# Designing a minibinder against Paenibacillus Cmr5

Our target is Cmr5, a CRISPR type III-B/RAMP module-associated protein from an unclassified Paenibacillus.

Target sequence: MNSLEQQYAVKVLSCMNEVLNNEEKFMVDYGRLCHKFPYMVLTNGLRLTVAFYQGKGKKDKAYSIFIKDLGEVLDLTAWNEMMNKGVGPADYRMLTMRSLKAAAWFKRYAQTILQVDSDDDSTISTPELKDLQAPRATDGGA

Starting binder: SAVLEVLQIIADDLNSLDSVRKVATLMKKNPDDFSKDLRRKILKMVESNLDRKPFKDNKEKAYEILREIRKDIDSE

Modelled complex:
Amino acid sequence: MNSLEQQYAVKVLSCMNEVLNNEEKFMVDYGRLCHKFPYMVLTNGLRLTVAFYQGKGKKDKAYSIFIKDLGEVLDLTAWNEMMNKGVGPADYRMLTMRSLKAAAWFKRYAQTILQVDSDDDSTISTPELKDLQAPRATDGGA
Amino acid sequence: SAVLEVLQIIADDLNSLDSVRKVATLMKKNPDDFSKDLRRKILKMVESNLDRKPFKDNKEKAYEILREIRKDIDSE
């Protein structure tokens, strides 16, 4: 069923239309975050990635606008919903999959619409990300 | 679906008159799938691409197609 993917693609298009109303610097910054987001989710998980974007967003509107836009694409009232205790493991995995599917449209449009290439960020080291991942240690860290 | 097909064309590369024609044709042949608001969003995105990206063909013909789409939307 392509209804959900179509829904994401349409909503992401709307986000890109708004991004195009901004200065070139913002478009480049936003586009780089589109490319970075799925990479960070795959390496550090959704919760840590969203928290990182929200934290950076306090001083950098590209981070805050991207994470807000993604939440709207996913029909989330607030990202805190995924962090509440009431969200079980299956719901969290589903939200992660939905986030990655929506983020794929953001990444594709960043490349072709915003003309922001992923190569600019693909070589960035992740030592800071490794440090963040250590506190989240898997079952083995117990 | 025709909507997803159009959005795929936009996402992959919209740099030729043929791709602009394909978008226009899909919208025209599938009017029930493309709300007025959705067509406006698509139109704005295609126009933005023409304004900002190299284009293989005669840009003016692509702009003519967009004007026809806008005219159809405005007459509804």

Every structure and outcome we discuss comes from computation, not from experiment.

## 1. Leucine 7 to asparagine

We first evaluate the binder's leucine 7 to asparagine, and this variant is predicted to bind far more weakly than the starting design. Leu7, in the first helix, rests against the target's Ala9 and Val10. With asparagine, no reliable pose emerges, perhaps because a small polar amide suits that greasy surface poorly.

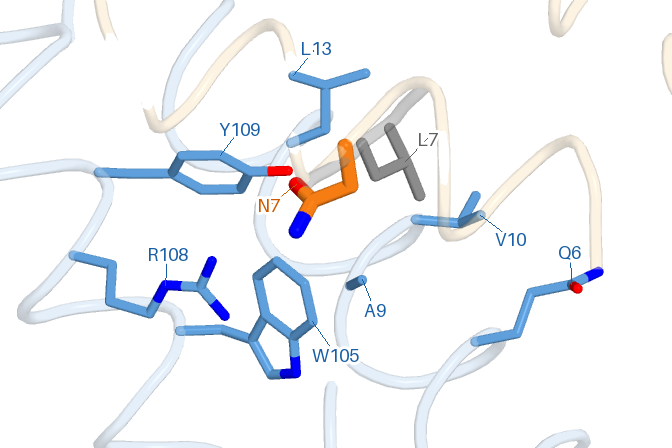
Leucine 7 to asparagine, overlaid on the earlier pose near the target's Ala9, Val10 and Trp105, with the old side chain gray, the new one orange and target residues blue. Dashes in these pictures mark polar contacts in a single prediction; a bond that most other predictions lack is treated as absent in the text.

## 2. Alanine 11 to glycine, asparagine 30 to histidine

With alanine 11 to glycine and asparagine 30 to histidine introduced, predicted affinity rises, and this variant becomes the current lead.

Ala11 sat against the target's Trp105, Arg108 and Tyr109, its backbone hydrogen-bonded to Thr112. Gly11 instead bonds through its backbone to the target's Arg108, and the binder's Leu7 gains a backbone hydrogen bond to the target's Tyr109. Position 30, in a loop, makes no lasting contact either way. Losing a methyl group may let the helix settle differently, but we cannot separate the two substitutions.

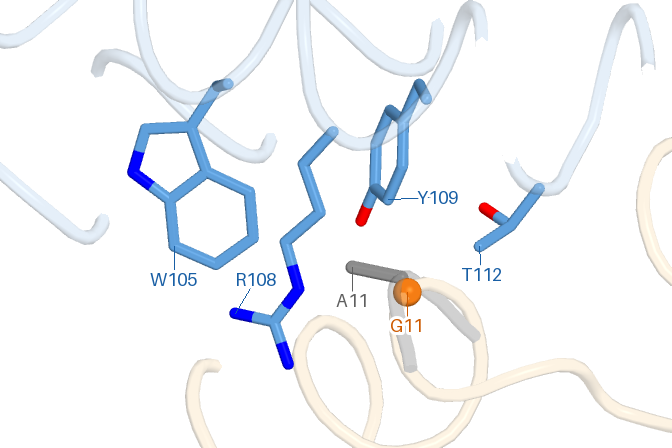
Alanine 11 to glycine beside the target's Trp105, Arg108, Tyr109 and Thr112.

## 3. Glutamine 8 to aspartate, isoleucine 42 to serine

Our model estimates that glutamine 8 to aspartate with isoleucine 42 to serine greatly diminishes binding. Gln8 had a backbone hydrogen bond to the target's Arg108, while Ile42, in the third helix, only grazed the target's Leu13. Now we get no trustworthy pose. Both new residues are poorer helix formers, and either could be responsible.

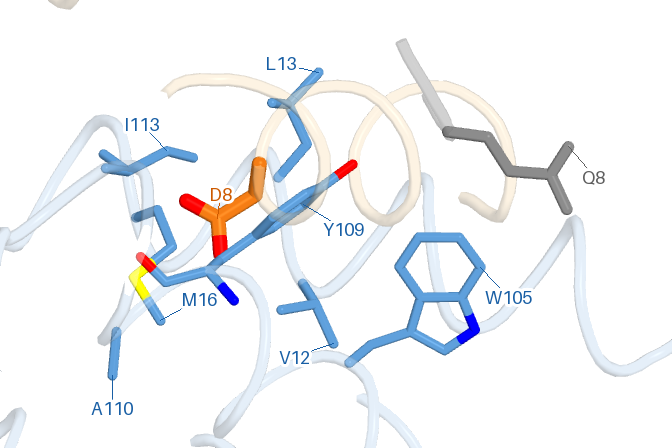
Glutamine 8 to aspartate, overlaid on the earlier pose, with the target's Leu13, Trp105, Tyr109 and Ile113.

## 4. Arginine 52 to glutamate

Put simply, arginine 52 to glutamate is predicted to make the binder stick much less tightly. Arg52, in the third helix, lay against the target's Leu20 and hydrogen-bonded to the backbone of Ile113. Glutamate holds no stable contact, and the binder docks differently. It is shorter, oppositely charged and unable to donate that bond, any of which could matter.

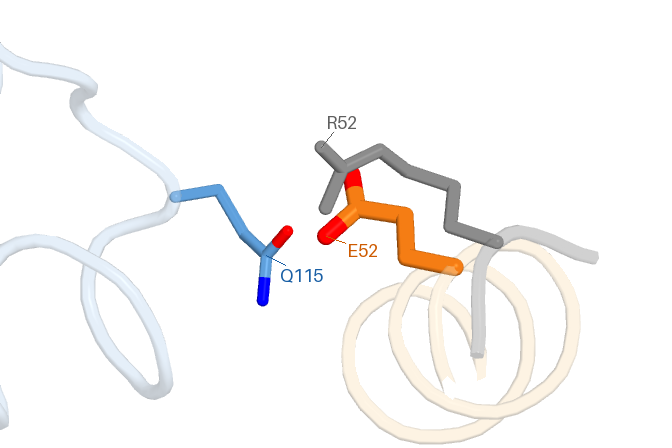
Arginine 52 to glutamate near the target's Gln115, with the old binder overlaid on the new pose.

## 5. Arginine 52 to tyrosine

Next we evaluate arginine 52 to tyrosine, which is expected to bind far more weakly than the current lead. The contacts with the target's Leu20 and Ile113 give way to a backbone hydrogen bond to its Gln115. A rigid ring apparently cannot replace arginine's flexible stalk and hydrogen-bonding tip.

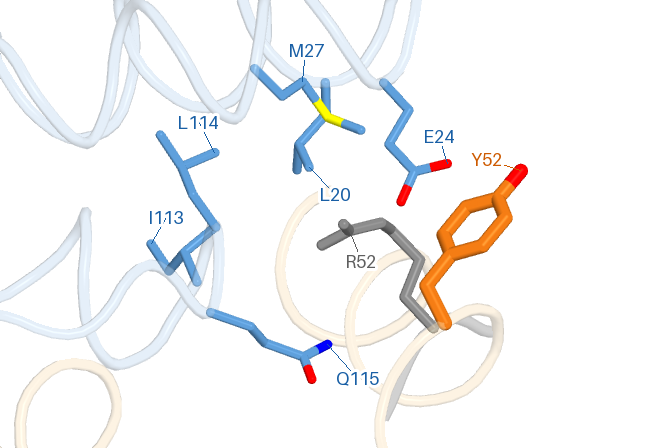
Arginine 52 to tyrosine among the target's Leu20, Glu24, Ile113 and Gln115.

## 6. Leucine 7 to glutamine

With leucine 7 to glutamine, computed affinity falls sharply. In the current lead, Leu7 nestles among the target's Ala9, Val10, Leu13 and Trp105. Glutamine reaches farther than asparagine, yet it too yields no dependable pose, suggesting that this hydrophobic patch resists an amide of either length.

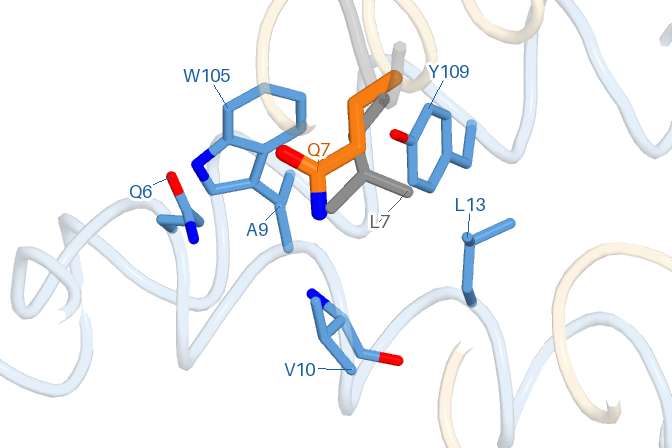
Leucine 7 to glutamine among the target's Ala9, Val10, Leu13 and Trp105.

## 7. Lysine 44 to glutamine

Our model estimates that lysine 44 to glutamine boosts binding, so we carry it forward into the current lead. Both side chains lean from the third helix onto the target's Asn17, so the contacts don't explain the gain. A neutral amide may simply be a more comfortable neighbor there than a positive charge.

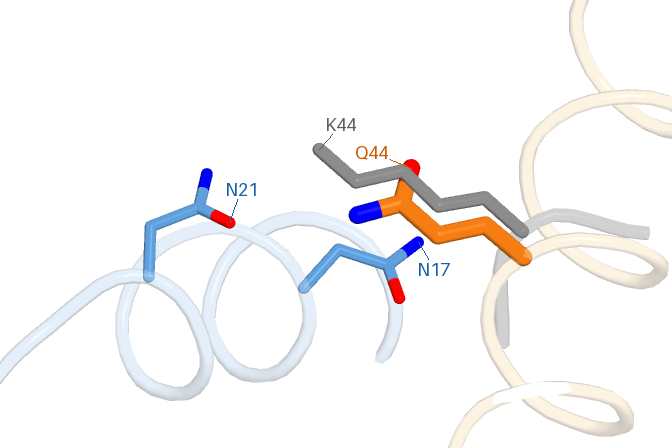
Lysine 44 to glutamine beside the target's Asn17 and Asn21.

## 8. Leucine 7 to methionine

Leucine 7 to methionine leaves the binder with a much looser predicted grip. Yet methionine keeps the same target partners, Ala9, Val10, Leu13 and Trp105, and the backbone hydrogen bond to Tyr109. The contacts offer no explanation. Since both amides also fared badly, we might infer that this site wants leucine's branched shape as well as its hydrophobicity.

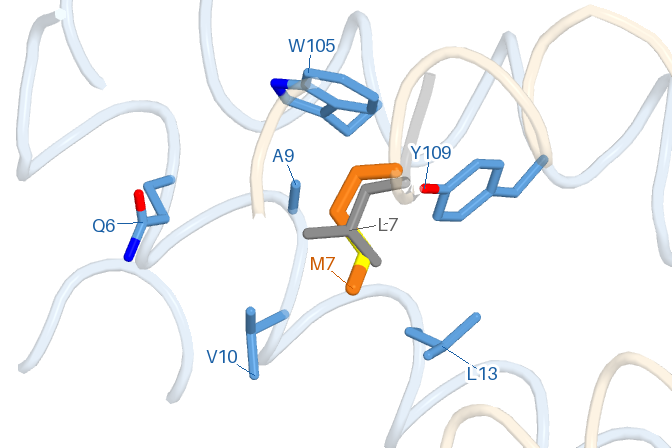
Leucine 7 to methionine against the target's Ala9, Val10, Leu13 and Trp105.

## 9. Aspartate 13 to leucine, isoleucine 42 to phenylalanine

We evaluate aspartate 13 to leucine together with isoleucine 42 to phenylalanine, and predicted binding is far weaker than the current lead's. Asp13, in a binder loop, only brushed the target's Thr112, as Ile42 did the target's Leu13. The variant has no convincing pose. Such light contacts hardly explain that, and one or both substitutions may disturb the binder's own structure.

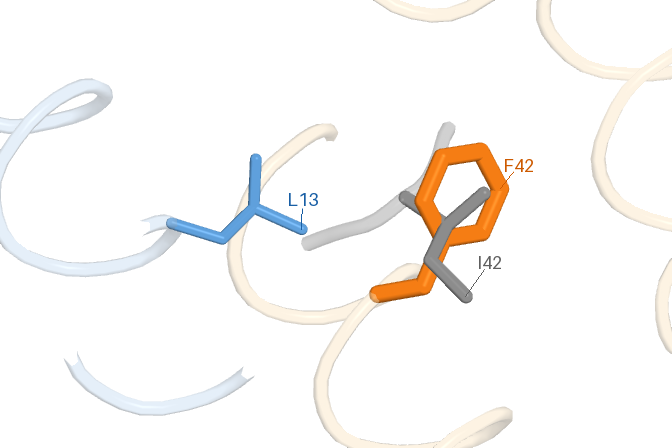
Isoleucine 42 to phenylalanine near the target's Leu13.

## 10. Lysine 53 to glutamine

With lysine 53 to glutamine introduced, modelled affinity drops steeply. Lys53, in the loop after the third helix, touched the target's Gln115 and hydrogen-bonded to the backbone of Thr112. Glutamine keeps the former contact but loses the bond, so an anchor to the target's backbone seems important here.

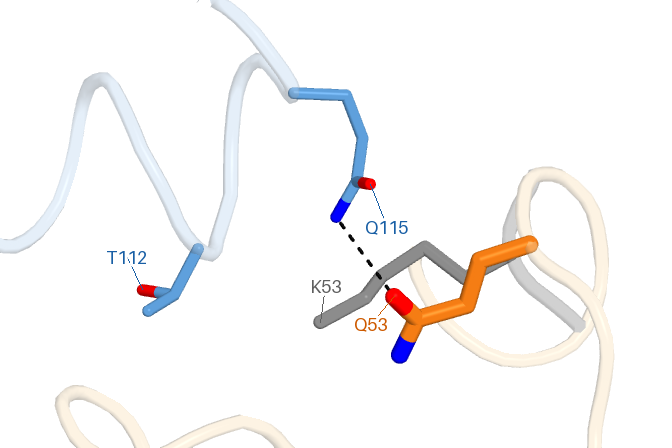
Lysine 53 to glutamine beside the target's Thr112 and Gln115.

## 11. Arginine 52 to tryptophan

Our model estimates that arginine 52 to tryptophan severely diminishes binding. Arg52 lay across the target's Leu20 and Met27. Tryptophan spreads over the target's Leu20, Ile113, Leu114 and Gln115 but, like glutamate and tyrosine, loses the hydrogen bond to the Ile113 backbone. Broad packing apparently cannot make up for arginine's polar tip.

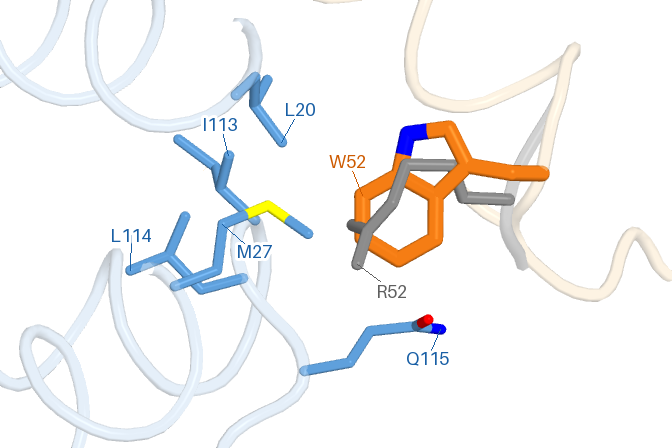
Arginine 52 to tryptophan among the target's Leu20, Met27, Ile113, Leu114 and Gln115.

## 12. Methionine 45 to arginine

In plain terms, methionine 45 to arginine is predicted to make the binder cling far less tightly. Met45 reached from the third helix into the target's Leu13, Met16, Asn17, Leu20 and Ile113, and arginine retains only Ile113. The binder's Ile10, Gln44 and Arg52 also lose their packing on the target's Ile113, Asn17 and Leu20, respectively. A charge in this mostly hydrophobic site probably pries the surfaces apart.

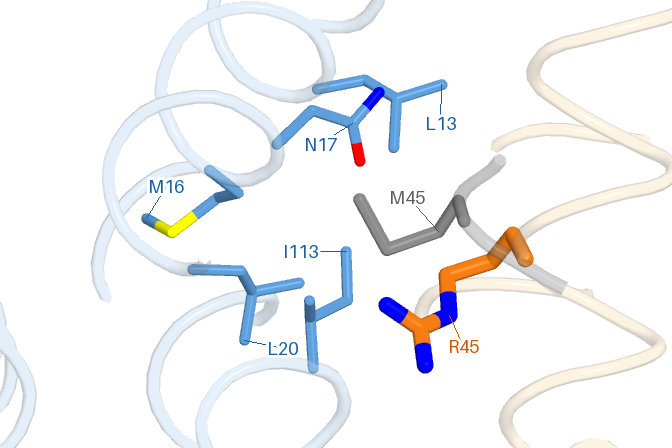
Methionine 45 to arginine among the target's Leu13, Met16, Asn17, Leu20 and Ile113.

## 13. Isoleucine 10 to valine, lysine 53 to serine

We evaluate isoleucine 10 to valine with lysine 53 to serine, and this variant is expected to bind far more weakly than the current lead. Ile10, in the first helix, fitted against the target's Leu13, Tyr109 and Ile113, while Lys53 bonded to the backbone of the target's Thr112. No credible pose remains. Either shortened side chain could fall short of its partners.

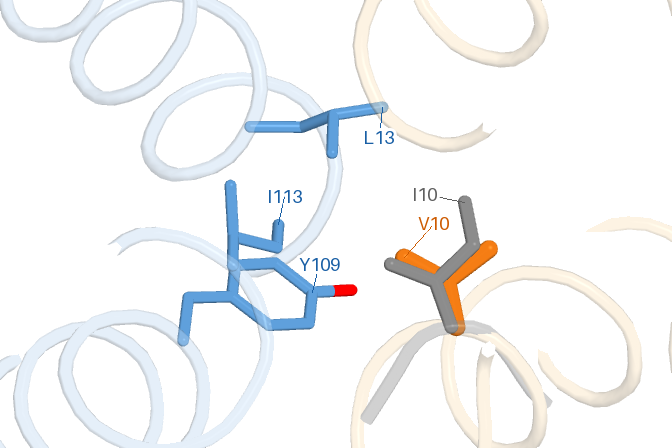
Isoleucine 10 to valine near the target's Leu13, Tyr109 and Ile113.

## 14. Isoleucine 42 to alanine

With isoleucine 42 to alanine, predicted affinity falls a long way. Both residues merely skim the target's Leu13, but the binder's Gln44 loses contact with the target's Asn17. Isoleucine may help position the third helix from within the binder, which would also fit the paired variants carrying serine or phenylalanine here.

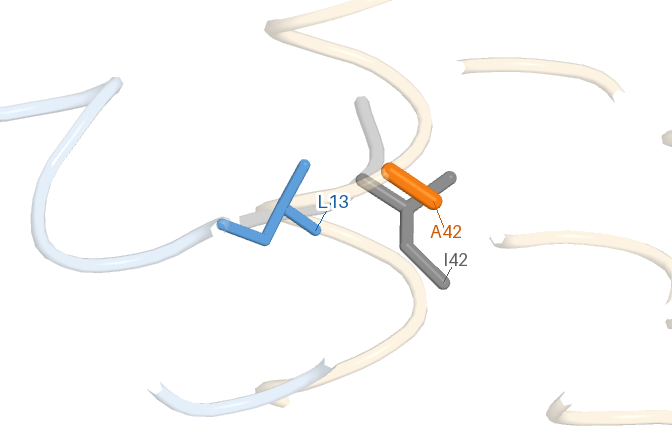
Isoleucine 42 to alanine near the target's Leu13.

## 15. Asparagine 49 to phenylalanine

Our model estimates that asparagine 49 to phenylalanine greatly boosts binding, making this variant the current lead. Asn49, in the third helix, scarcely reached the target's Ile113. Phenylalanine lies against both Ile113 and Gln115, plausibly covering surface that the small amide left exposed.

The interface shifts around it. The binder's Ser48 now hydrogen-bonds to the target's Asn17 and touches Leu20, and the binder's Leu7 picks up the target's Gln6. In exchange, Lys41 gives up its hydrogen bond to the target's Ser14, and Met45 leaves the target's Met16 and Leu20.

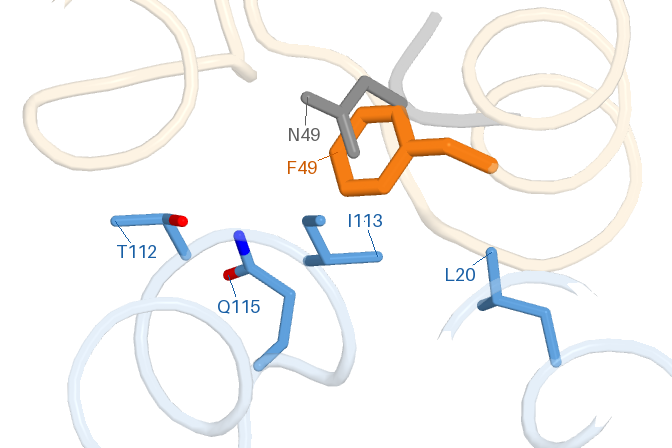
Asparagine 49 to phenylalanine beside the target's Leu20, Thr112, Ile113 and Gln115.

## 16. Valine 3 to glutamine, aspartate 12 to glutamate

Valine 3 to glutamine with aspartate 12 to glutamate makes the binder stick much less tightly in the prediction. In the first helix, Val3 rested on the target's Gln6, and Asp12 formed a salt bridge with the target's Arg108. The variant finds no reliable pose. Glutamate keeps the charge but changes the reach, while glutamine replaces a compact hydrophobic group. We cannot tell which matters.

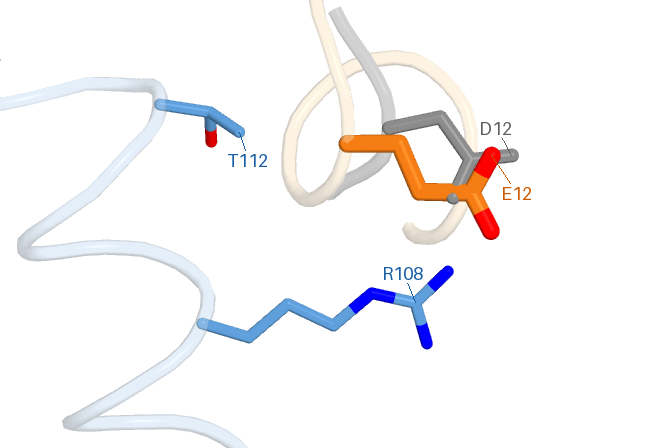
Aspartate 12 to glutamate, overlaid on the earlier pose, near the target's Arg108 and Thr112.

## 17. Isoleucine 10 to tyrosine

We evaluate isoleucine 10 to tyrosine, and it is predicted to bind far more weakly than the current lead. Ile10 sat among the target's Leu13, Tyr109 and Ile113, with a backbone hydrogen bond to Thr112. Tyrosine gives no dependable pose, probably because its ring overfills a space that suits isoleucine.

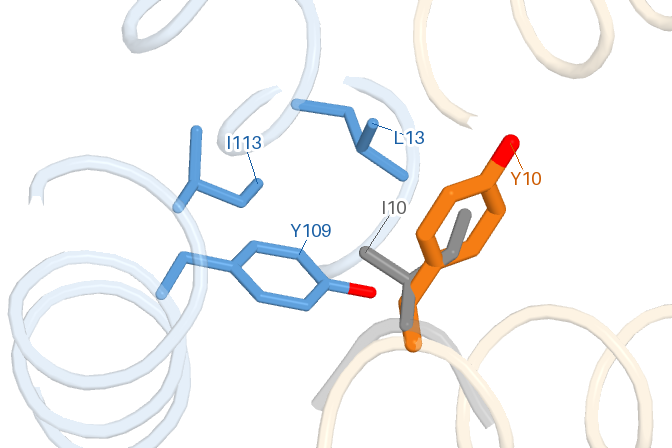
Isoleucine 10 to tyrosine among the target's Leu13, Tyr109 and Ile113.

## 18. Lysine 53 to histidine

With lysine 53 to histidine introduced, predicted affinity holds about steady, and the current lead stays. By now Lys53 lies against the target's Leu20, Met27, Leu114 and Gln115, hydrogen-bonded to the Leu114 backbone. Histidine keeps that packing and bonds to the Ile113 backbone instead, while the binder's Arg52 gains contact with the target's Met27. Retaining a backbone anchor may be what distinguishes histidine from glutamine, although glutamine was tried on an earlier lead.

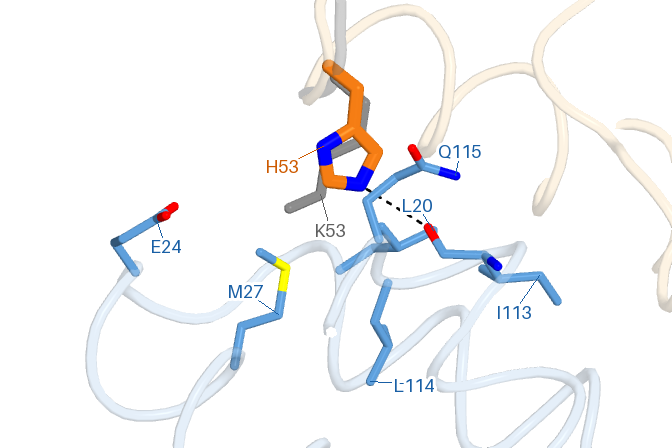
Lysine 53 to histidine among the target's Leu20, Met27, Ile113, Leu114 and Gln115.

## What this target wants

Our best design is variant 15, predicted to bind far more strongly than the start. It carries alanine 11 to glycine, asparagine 30 to histidine, lysine 44 to glutamine and asparagine 49 to phenylalanine.

Final binder: SAVLEVLQIIGDDLNSLDSVRKVATLMKKHPDDFSKDLRRKILQMVESFLDRKPFKDNKEKAYEILREIRKDIDSE

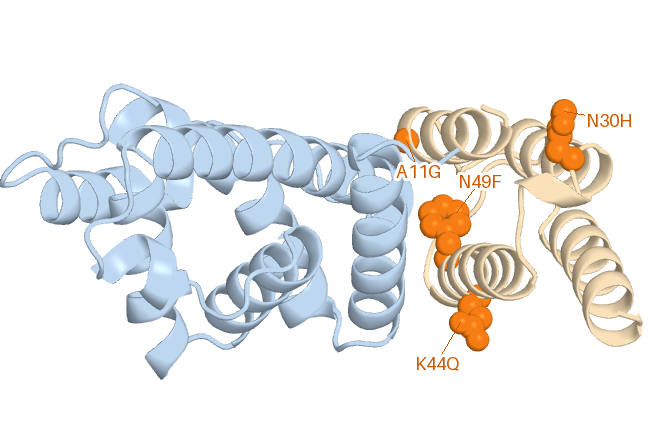
The final complex, with the target pale blue, the binder pale orange and the side chains that differ from the start as orange spheres.

The predictions favor a closely fitted hydrophobic center. On the binder's first helix, that means Leu7 against the target's Ala9, Val10 and Trp105, and Ile10 against its Leu13, Tyr109 and Ile113. On the third helix, it means Met45 against the target's Leu13 and Ile113, and an aromatic Phe49 over its Ile113 and Gln115. Ile42 is worth keeping despite its light contact.

Around that center, they favor polar anchors. The binder's Arg52 ends up bonded to the backbone of the target's Leu20 and Asn22, with a salt bridge to Glu24. Position 53 appears to need a hydrogen bond to the target's backbone, from lysine or histidine, and glutamine is preferred to lysine at 44. The binder's Gly11 and Asp12 engage the target's Arg108, though neither position was tested alone.

The predictions argue against amides or even methionine at binder position 7, tyrosine's bulk at 10, shrinking 42 to alanine, a positive charge at 45, acidic or aromatic residues at 52, and glutamine at 53.